The target is a protein containing a Rieske [2Fe-2S] iron-sulfur domain, from Rhodopirellula.

Target sequence: MSDSDSDPKPKRNLYPNELAEQNHSREPREDLPWHVAFDLSETDPGLAERLAANPDTESYVREALVGDRILAVIFHAGQWYAMDGICTHQGGPLAEGHVADGCVTCPWHGWQYELETGTQTTSRQPLQAVFPIRQNGTAIEVQLP

Starting antibody Fv, with heavy (HC) and light (LC) chains each numbered sequentially: VH: QVQLKESGPGLVAPSQSLSITCTVSGFSLTDKAVNWVRQPPGKGLEWLGMIMRYGNTDYNSALKSRLSISKDNSKSQVFLKMNSLHTDDTARYYCARDEQGSLGYWGQGTTLTVSS VL: DIQMTQSPASLSASVGETVTITCRASGNINIILAWYQQKQGKSPQLLVYYADILADGVPSRFSGSGSGTQYSLKINSLQPEDFGSYYCQHRDSMSITFGGGTKLEIK

A model of the two together, with the target as the first chain:
Amino acid sequence: MSDSDSDPKPKRNLYPNELAEQNHSREPREDLPWHVAFDLSETDPGLAERLAANPDTESYVREALVGDRILAVIFHAGQWYAMDGICTHQGGPLAEGHVADGCVTCPWHGWQYELETGTQTTSRQPLQAVFPIRQNGTAIEVQLP
Amino acid sequence: QVQLKESGPGLVAPSQSLSITCTVSGFSLTDKAVNWVRQPPGKGLEWLGMIMRYGNTDYNSALKSRLSISKDNSKSQVFLKMNSLHTDDTARYYCARDEQGSLGYWGQGTTLTVSS
Amino acid sequence: DIQMTQSPASLSASVGETVTITCRASGNINIILAWYQQKQGKSPQLLVYYADILADGVPSRFSGSGSGTQYSLKINSLQPEDFGSYYCQHRDSMSITFGGGTKLEIK
């Protein structure tokens, strides 16, 4: 499976032409299972309490590998969001991005996506896939259509 | 607490090769990328390259033919190799953790002198 | 590739003064710009990222601003510990470019 050298490659890398069939809805589907992205009990001590106590001011961003997909999992303004973690522009790591005003900004070229829709704010195109997400106890779960 | 520490040979002859090790602690190389930056005496900062958490690399285009960056995730080590050394390669060499588009944590640096 | 022109190259100021350091890009860098401080004999330290966001632990007398091709670092009410060198930094994908630096000296 290795392509050329000793450096491992990402399991999945998404480009705009491959995103024509990407998921653009956060609405849960009853015909799909929930997968654990990560568990808050295994994060930094006090994170779950801090987010619960300060939902309007705290943000949290991390990467999660779910199946073969790399996701950006984001807490912002009291809500959880799941988005493709690979920026559609040139593959920048969205989980290293800046979250503010309902958007995440990629650290590579400043491309910005709405957390609700995956819409790229300048072009207004729905370029970044978004997924259903929920908190179930301490587990943060997502659906992958 | 996040720490990075560089270790290298100190003095190397021209035309030889450099190998510098960056040992990290307080985070995993499977979670964060690491960059290499150098600073010649009395001069500014020059980016050399980086290695992503999955092992993808990129390099300063002017130096790319002489550079190789690799890592060992289990040993928490990142390696910089540079071939065909010149006296102009004399500098302090830093490793730094990549985060939020910038370099949030730096090692103390290690000095390389290239001299006959 | 984007060229970064940092000015001034050196600057003398007294404790308590306010100073501004400027970084100009040859093309639009869309706020992907950081500022670093390097004290004599020490490693660089991140001050500002995304043009105007202060890194954790950085005093509020530091502020970044700018958009497009022109960016500034402002230091209000200089303290003795603020003297040293300052660098801007742009990023294009994985590649990083530093400005030429500004040496801030005590008058």

All structures and effects described here were predicted, and none came from measurement.

## Candidate 1: HC 57 and LC 91

Replacing T to V at HC position 57 and R to Y at LC position 91 decreased predicted affinity sharply. LC R91, in CDR-L3, had rested against target W108, while HC T57, in CDR-H2, had no lasting contact. The candidate could not be placed reliably, and neither replacement could be singled out.

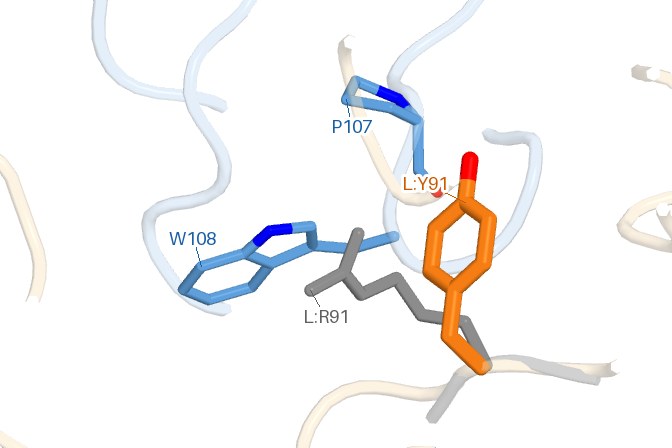
R to Y at LC position 91, overlaid on the earlier pose, with the old side chain gray, the new one orange and target P107 and W108 blue. Throughout, dashed lines are the polar contacts of just the one model drawn; the text follows the consensus of the predictions, so the two can differ.

## Candidate 2: LC 92 and 93

Predicted affinity fell steeply with D to E at LC position 92 and S to D at LC position 93. Both original CDR-L3 residues had hydrogen-bonded to target H109, and the serine also engaged target Q90 and W108. No dependable pose emerged; longer side chains or extra charge may have disrupted this network.

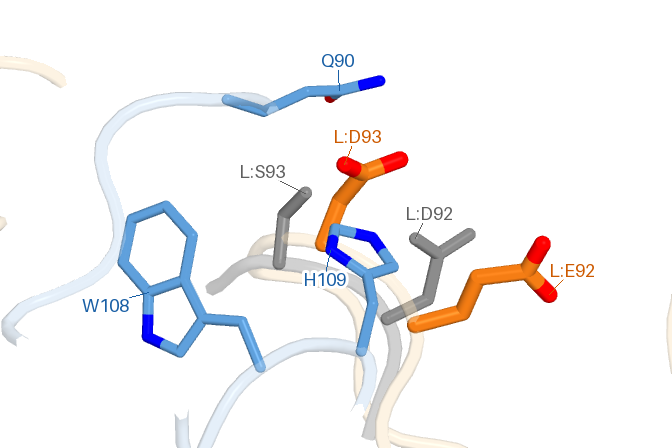
D to E at LC position 92 and S to D at LC position 93, beside target Q90, W108 and H109.

## Candidate 3: HC 53

R to F at HC position 53, in CDR-H2, caused a large decrease in predicted affinity. The arginine had formed a salt bridge with target E63. A neutral ring cannot pair with that carboxylate, which probably explains why no convincing complex was found.

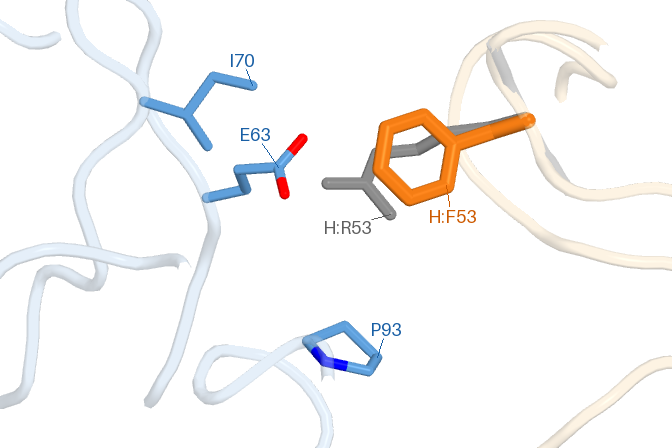
R to F at HC position 53, overlaid on the earlier pose near target E63, I70 and P93.

## Candidate 4: LC 32 and 94

With I to T at LC position 32 and M to I at LC position 94, predicted affinity dropped markedly. LC I32, in CDR-L1, had lain along target W108, H109 and G110, and LC M94 against the same tryptophan. The pose became uncertain, perhaps because polar threonine and branched isoleucine together covered this loop poorly.

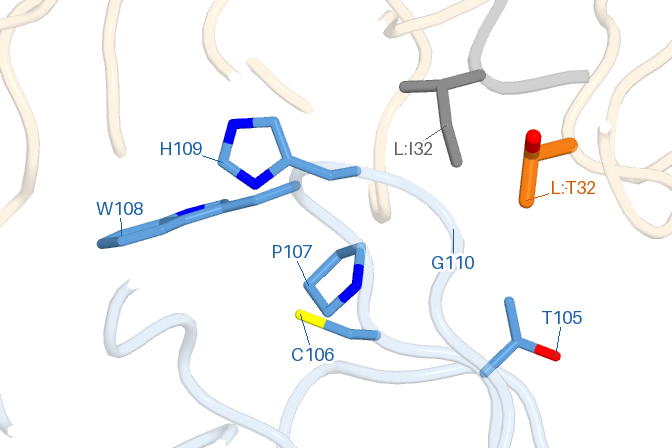
I to T at LC position 32, beside target T105 through G110.

## Candidate 5: HC 54 and LC 93

Y to E at HC position 54, paired with S to R at LC position 93, greatly decreased predicted affinity. The tyrosine had packed against target P10 and I70 and hydrogen-bonded to target E63. Glutamate might repel that acid, and arginine might crowd the serine's place by target H109, but no trustworthy pose was available to check either idea.

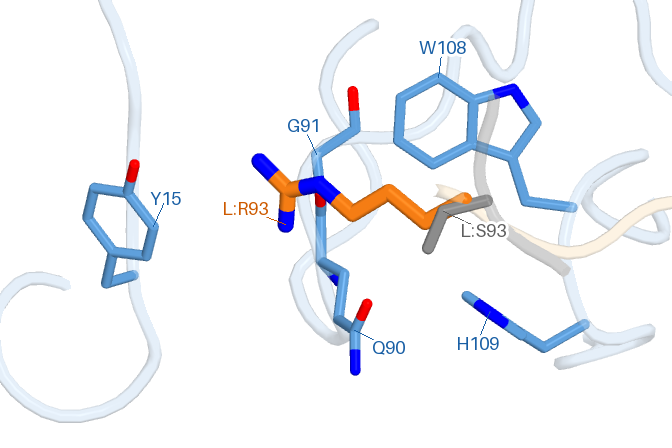
S to R at LC position 93, overlaid on the earlier pose near target Q90, W108 and H109.

## Candidate 6: HC 99

A large decrease in predicted affinity followed E to H at HC position 99, in CDR-H3. The glutamate had only grazed target E96, so the contacts did not explain why this candidate lacked a reliable pose.

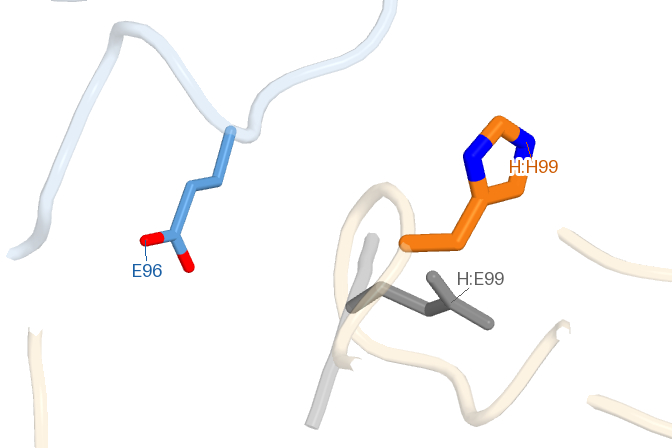
E to H at HC position 99, beside target E96.

## Candidate 7: HC 100

Q to A at HC position 100 lowered predicted affinity severely and left the binding mode unresolved. This CDR-H3 glutamine had merely brushed target E96 and P107, too little to account for the cost of shortening it.

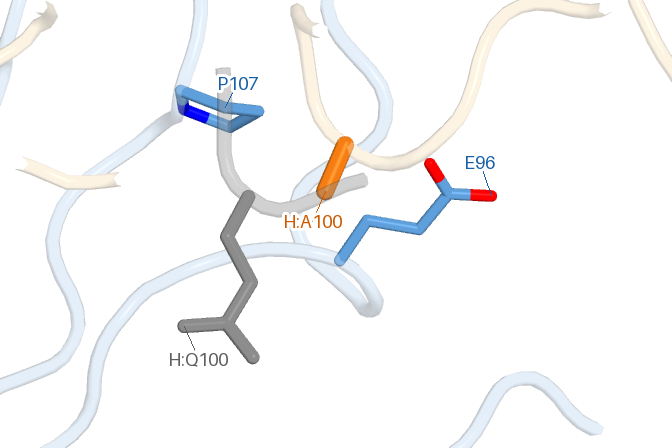
Q to A at HC position 100, near target E96 and P107.

## Candidate 8: HC 53

Predicted affinity increased with R to K at HC position 53, and this candidate became the current lead. Lysine kept the salt bridge to target E63. Taken with the phenylalanine result, this suggested that positive charge mattered here, although the contacts did not show why lysine outdid arginine.

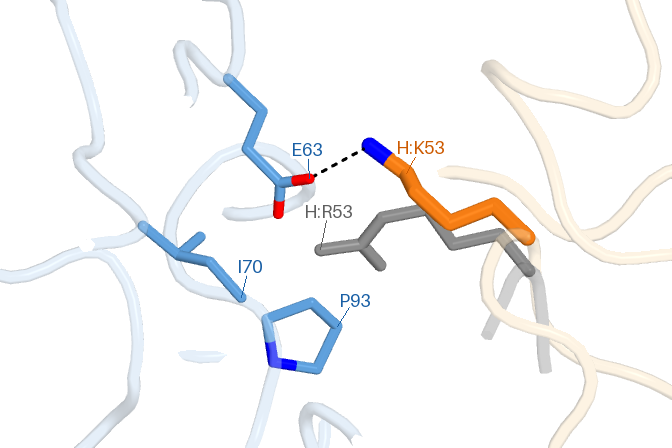
R to K at HC position 53, with target E63, I70 and P93.

## Candidate 9: HC 54

Y to P at HC position 54 took predicted affinity far below that of the current lead. Proline could not supply the tyrosine's hydrogen bond to target E63 or its aromatic surface against target I70, and it may also have distorted CDR-H2. No credible pose remained.

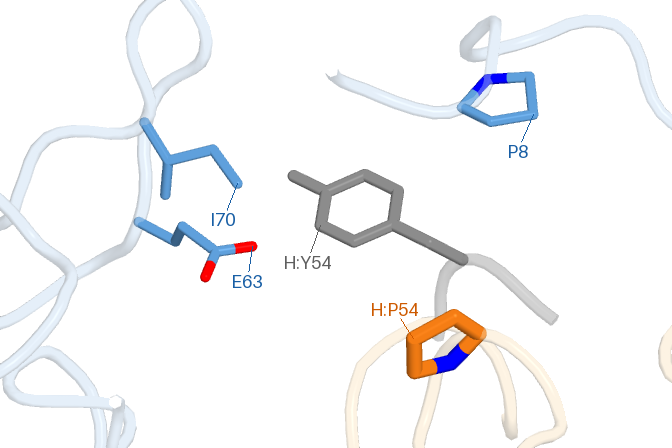
Y to P at HC position 54, near target P8, E63 and I70.

## Candidate 10: LC 91

On its own, R to Y at LC position 91 decreased predicted affinity sharply, again without a settled pose. It was therefore probably enough to explain candidate 1. The flexible arginine had lain against target W108, where a rigid ring may not fit.

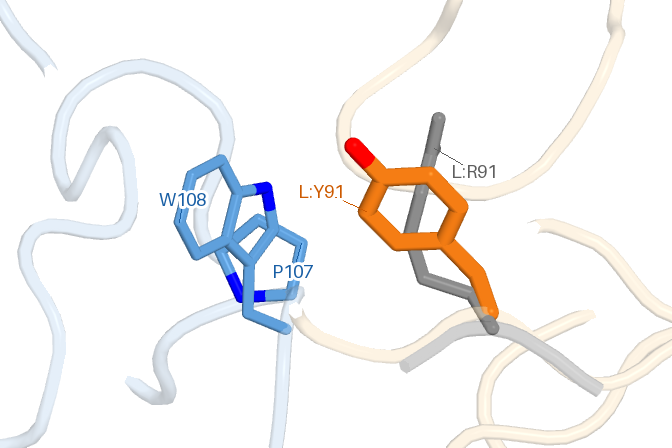
R to Y at LC position 91, overlaid on the earlier pose beside target P107 and W108.

## Candidate 11: HC 56

N to E at HC position 56 increased predicted affinity. This CDR-H2 asparagine had hardly reached target D7, whereas glutamate leaned on target P10 and formed a salt bridge with target R12. HC Y54 also picked up packing against target P10. The new charge pair plausibly steadied the target's N-terminal stretch, and HC E56 joined HC K53 in the current lead.

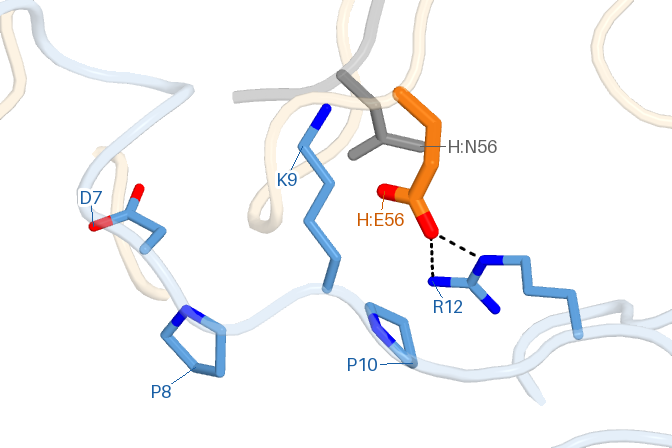
N to E at HC position 56, alongside target D7, P10 and R12.

## Candidate 12: HC 99

Predicted affinity was essentially unchanged by E to S at HC position 99. Serine turned a glancing contact with target E96 into a hydrogen bond, but LC Y50 lost its bond to that residue's backbone. The effects may have cancelled, and the replacement was not kept.

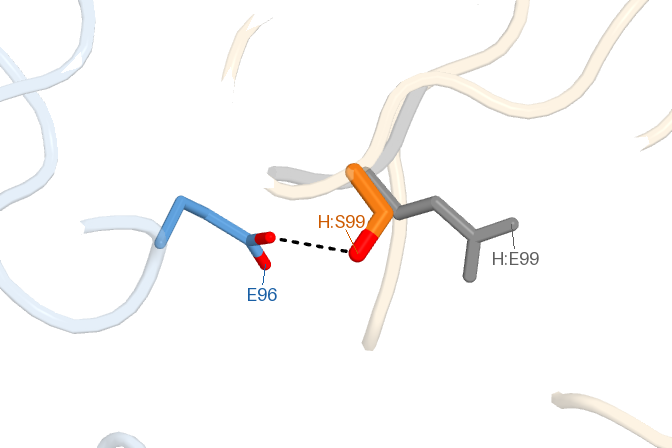
E to S at HC position 99, next to target E96.

## Candidate 13: LC 53 and 92

Together, I to F at LC position 53 and D to H at LC position 92 produced a large decrease in predicted affinity. Phenylalanine preserved the CDR-L2 contact with target H98, while histidine traded the aspartate's hydrogen bond to target H109 for packing.

LC S93 gained a backbone hydrogen bond with target W108, but LC N30 lost its bond to target G110. Packing also disappeared between LC I32 and target H109, and between HC K53 and target E63. This suggested a disturbed fit around the H109 loop, without isolating either replacement.

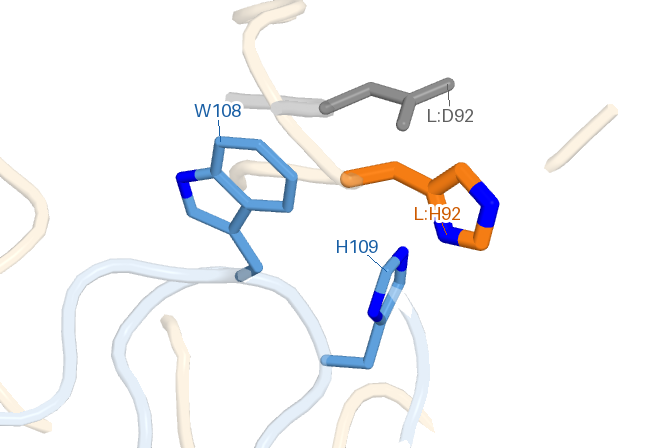
D to H at LC position 92, with target W108 and H109.

## Candidate 14: HC 99 and LC 50

An increase in predicted affinity came with E to D at HC position 99 and Y to F at LC position 50, and both entered the current lead. In CDR-L2, losing the hydroxyl removed hydrogen bonds to the backbone of target E96 and T105. However, the ring's packing spread from target H98 and P107 to include G97, T105 and C106.

HC D99 still only skimmed target E96, though HC Q100 now packed against that residue. A snugger nonpolar fit may have outweighed the lost bonds, but neither replacement was tested alone.

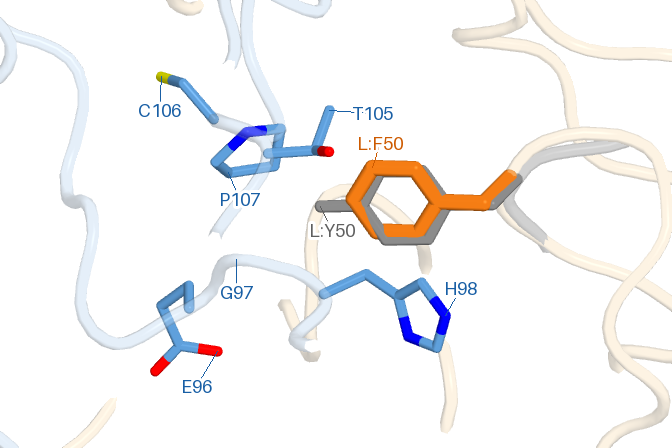
Y to F at LC position 50, among target E96 through H98 and T105 through P107.

## Candidate 15: HC 101 and LC 53

G to R at HC position 101, combined with I to L at LC position 53, decreased predicted affinity heavily. The CDR-H3 glycine had sat just within reach of target E96 and P107, and the isoleucine against target H98. Arginine may have been too bulky, but the pose was uncertain and leucine could have contributed.

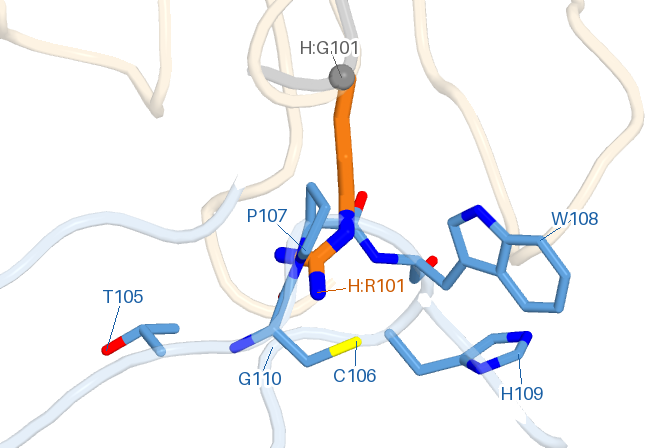
G to R at HC position 101, overlaid on the earlier pose near target T105 through G110.

## The final design

Candidate 14 was the best overall, carrying HC K53, HC E56, HC D99 and LC F50. Its predicted affinity was far above that of the starting design, and its interface was modelled with confidence.

Final sequence: VH: QVQLKESGPGLVAPSQSLSITCTVSGFSLTDKAVNWVRQPPGKGLEWLGMIMKYGETDYNSALKSRLSISKDNSKSQVFLKMNSLHTDDTARYYCARDDQGSLGYWGQGTTLTVSS VL: DIQMTQSPASLSASVGETVTITCRASGNINIILAWYQQKQGKSPQLLVYFADILADGVPSRFSGSGSGTQYSLKINSLQPEDFGSYYCQHRDSMSITFGGGTKLEIK

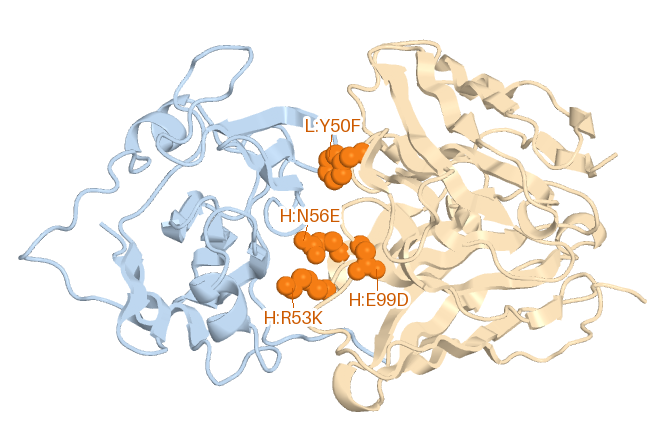
The final complex, with the target pale blue, the binder pale orange and side chains that differ from the start as orange spheres.

## What this target wants

On the heavy chain, the predictions favored complementary charges: lysine at HC 53 for target E63 and glutamate at HC 56 for target R12. HC K32, never varied, paired with target E96. Tyrosine at HC 54 offered both packing and a hydrogen bond. In CDR-H3, glutamine was preferred to alanine at HC 100, while HC 99 tolerated an acid or serine.

On the light chain, they favored nonpolar surface from LC I32, F50, I53 and M94 across target H98 and T105 through G110, with LC R91 against target W108. The short polar side chains of LC N30, D92 and S93 supplied hydrogen bonds around target H109.

The predictions argued against phenylalanine at HC 53, proline at HC 54, histidine at HC 99 and tyrosine at LC 91. Paired replacements also cast doubt on an acid at HC 54 and bulk at HC 101. Every candidate that altered LC 91 through 94 lost much predicted affinity, so that stretch seemed best preserved.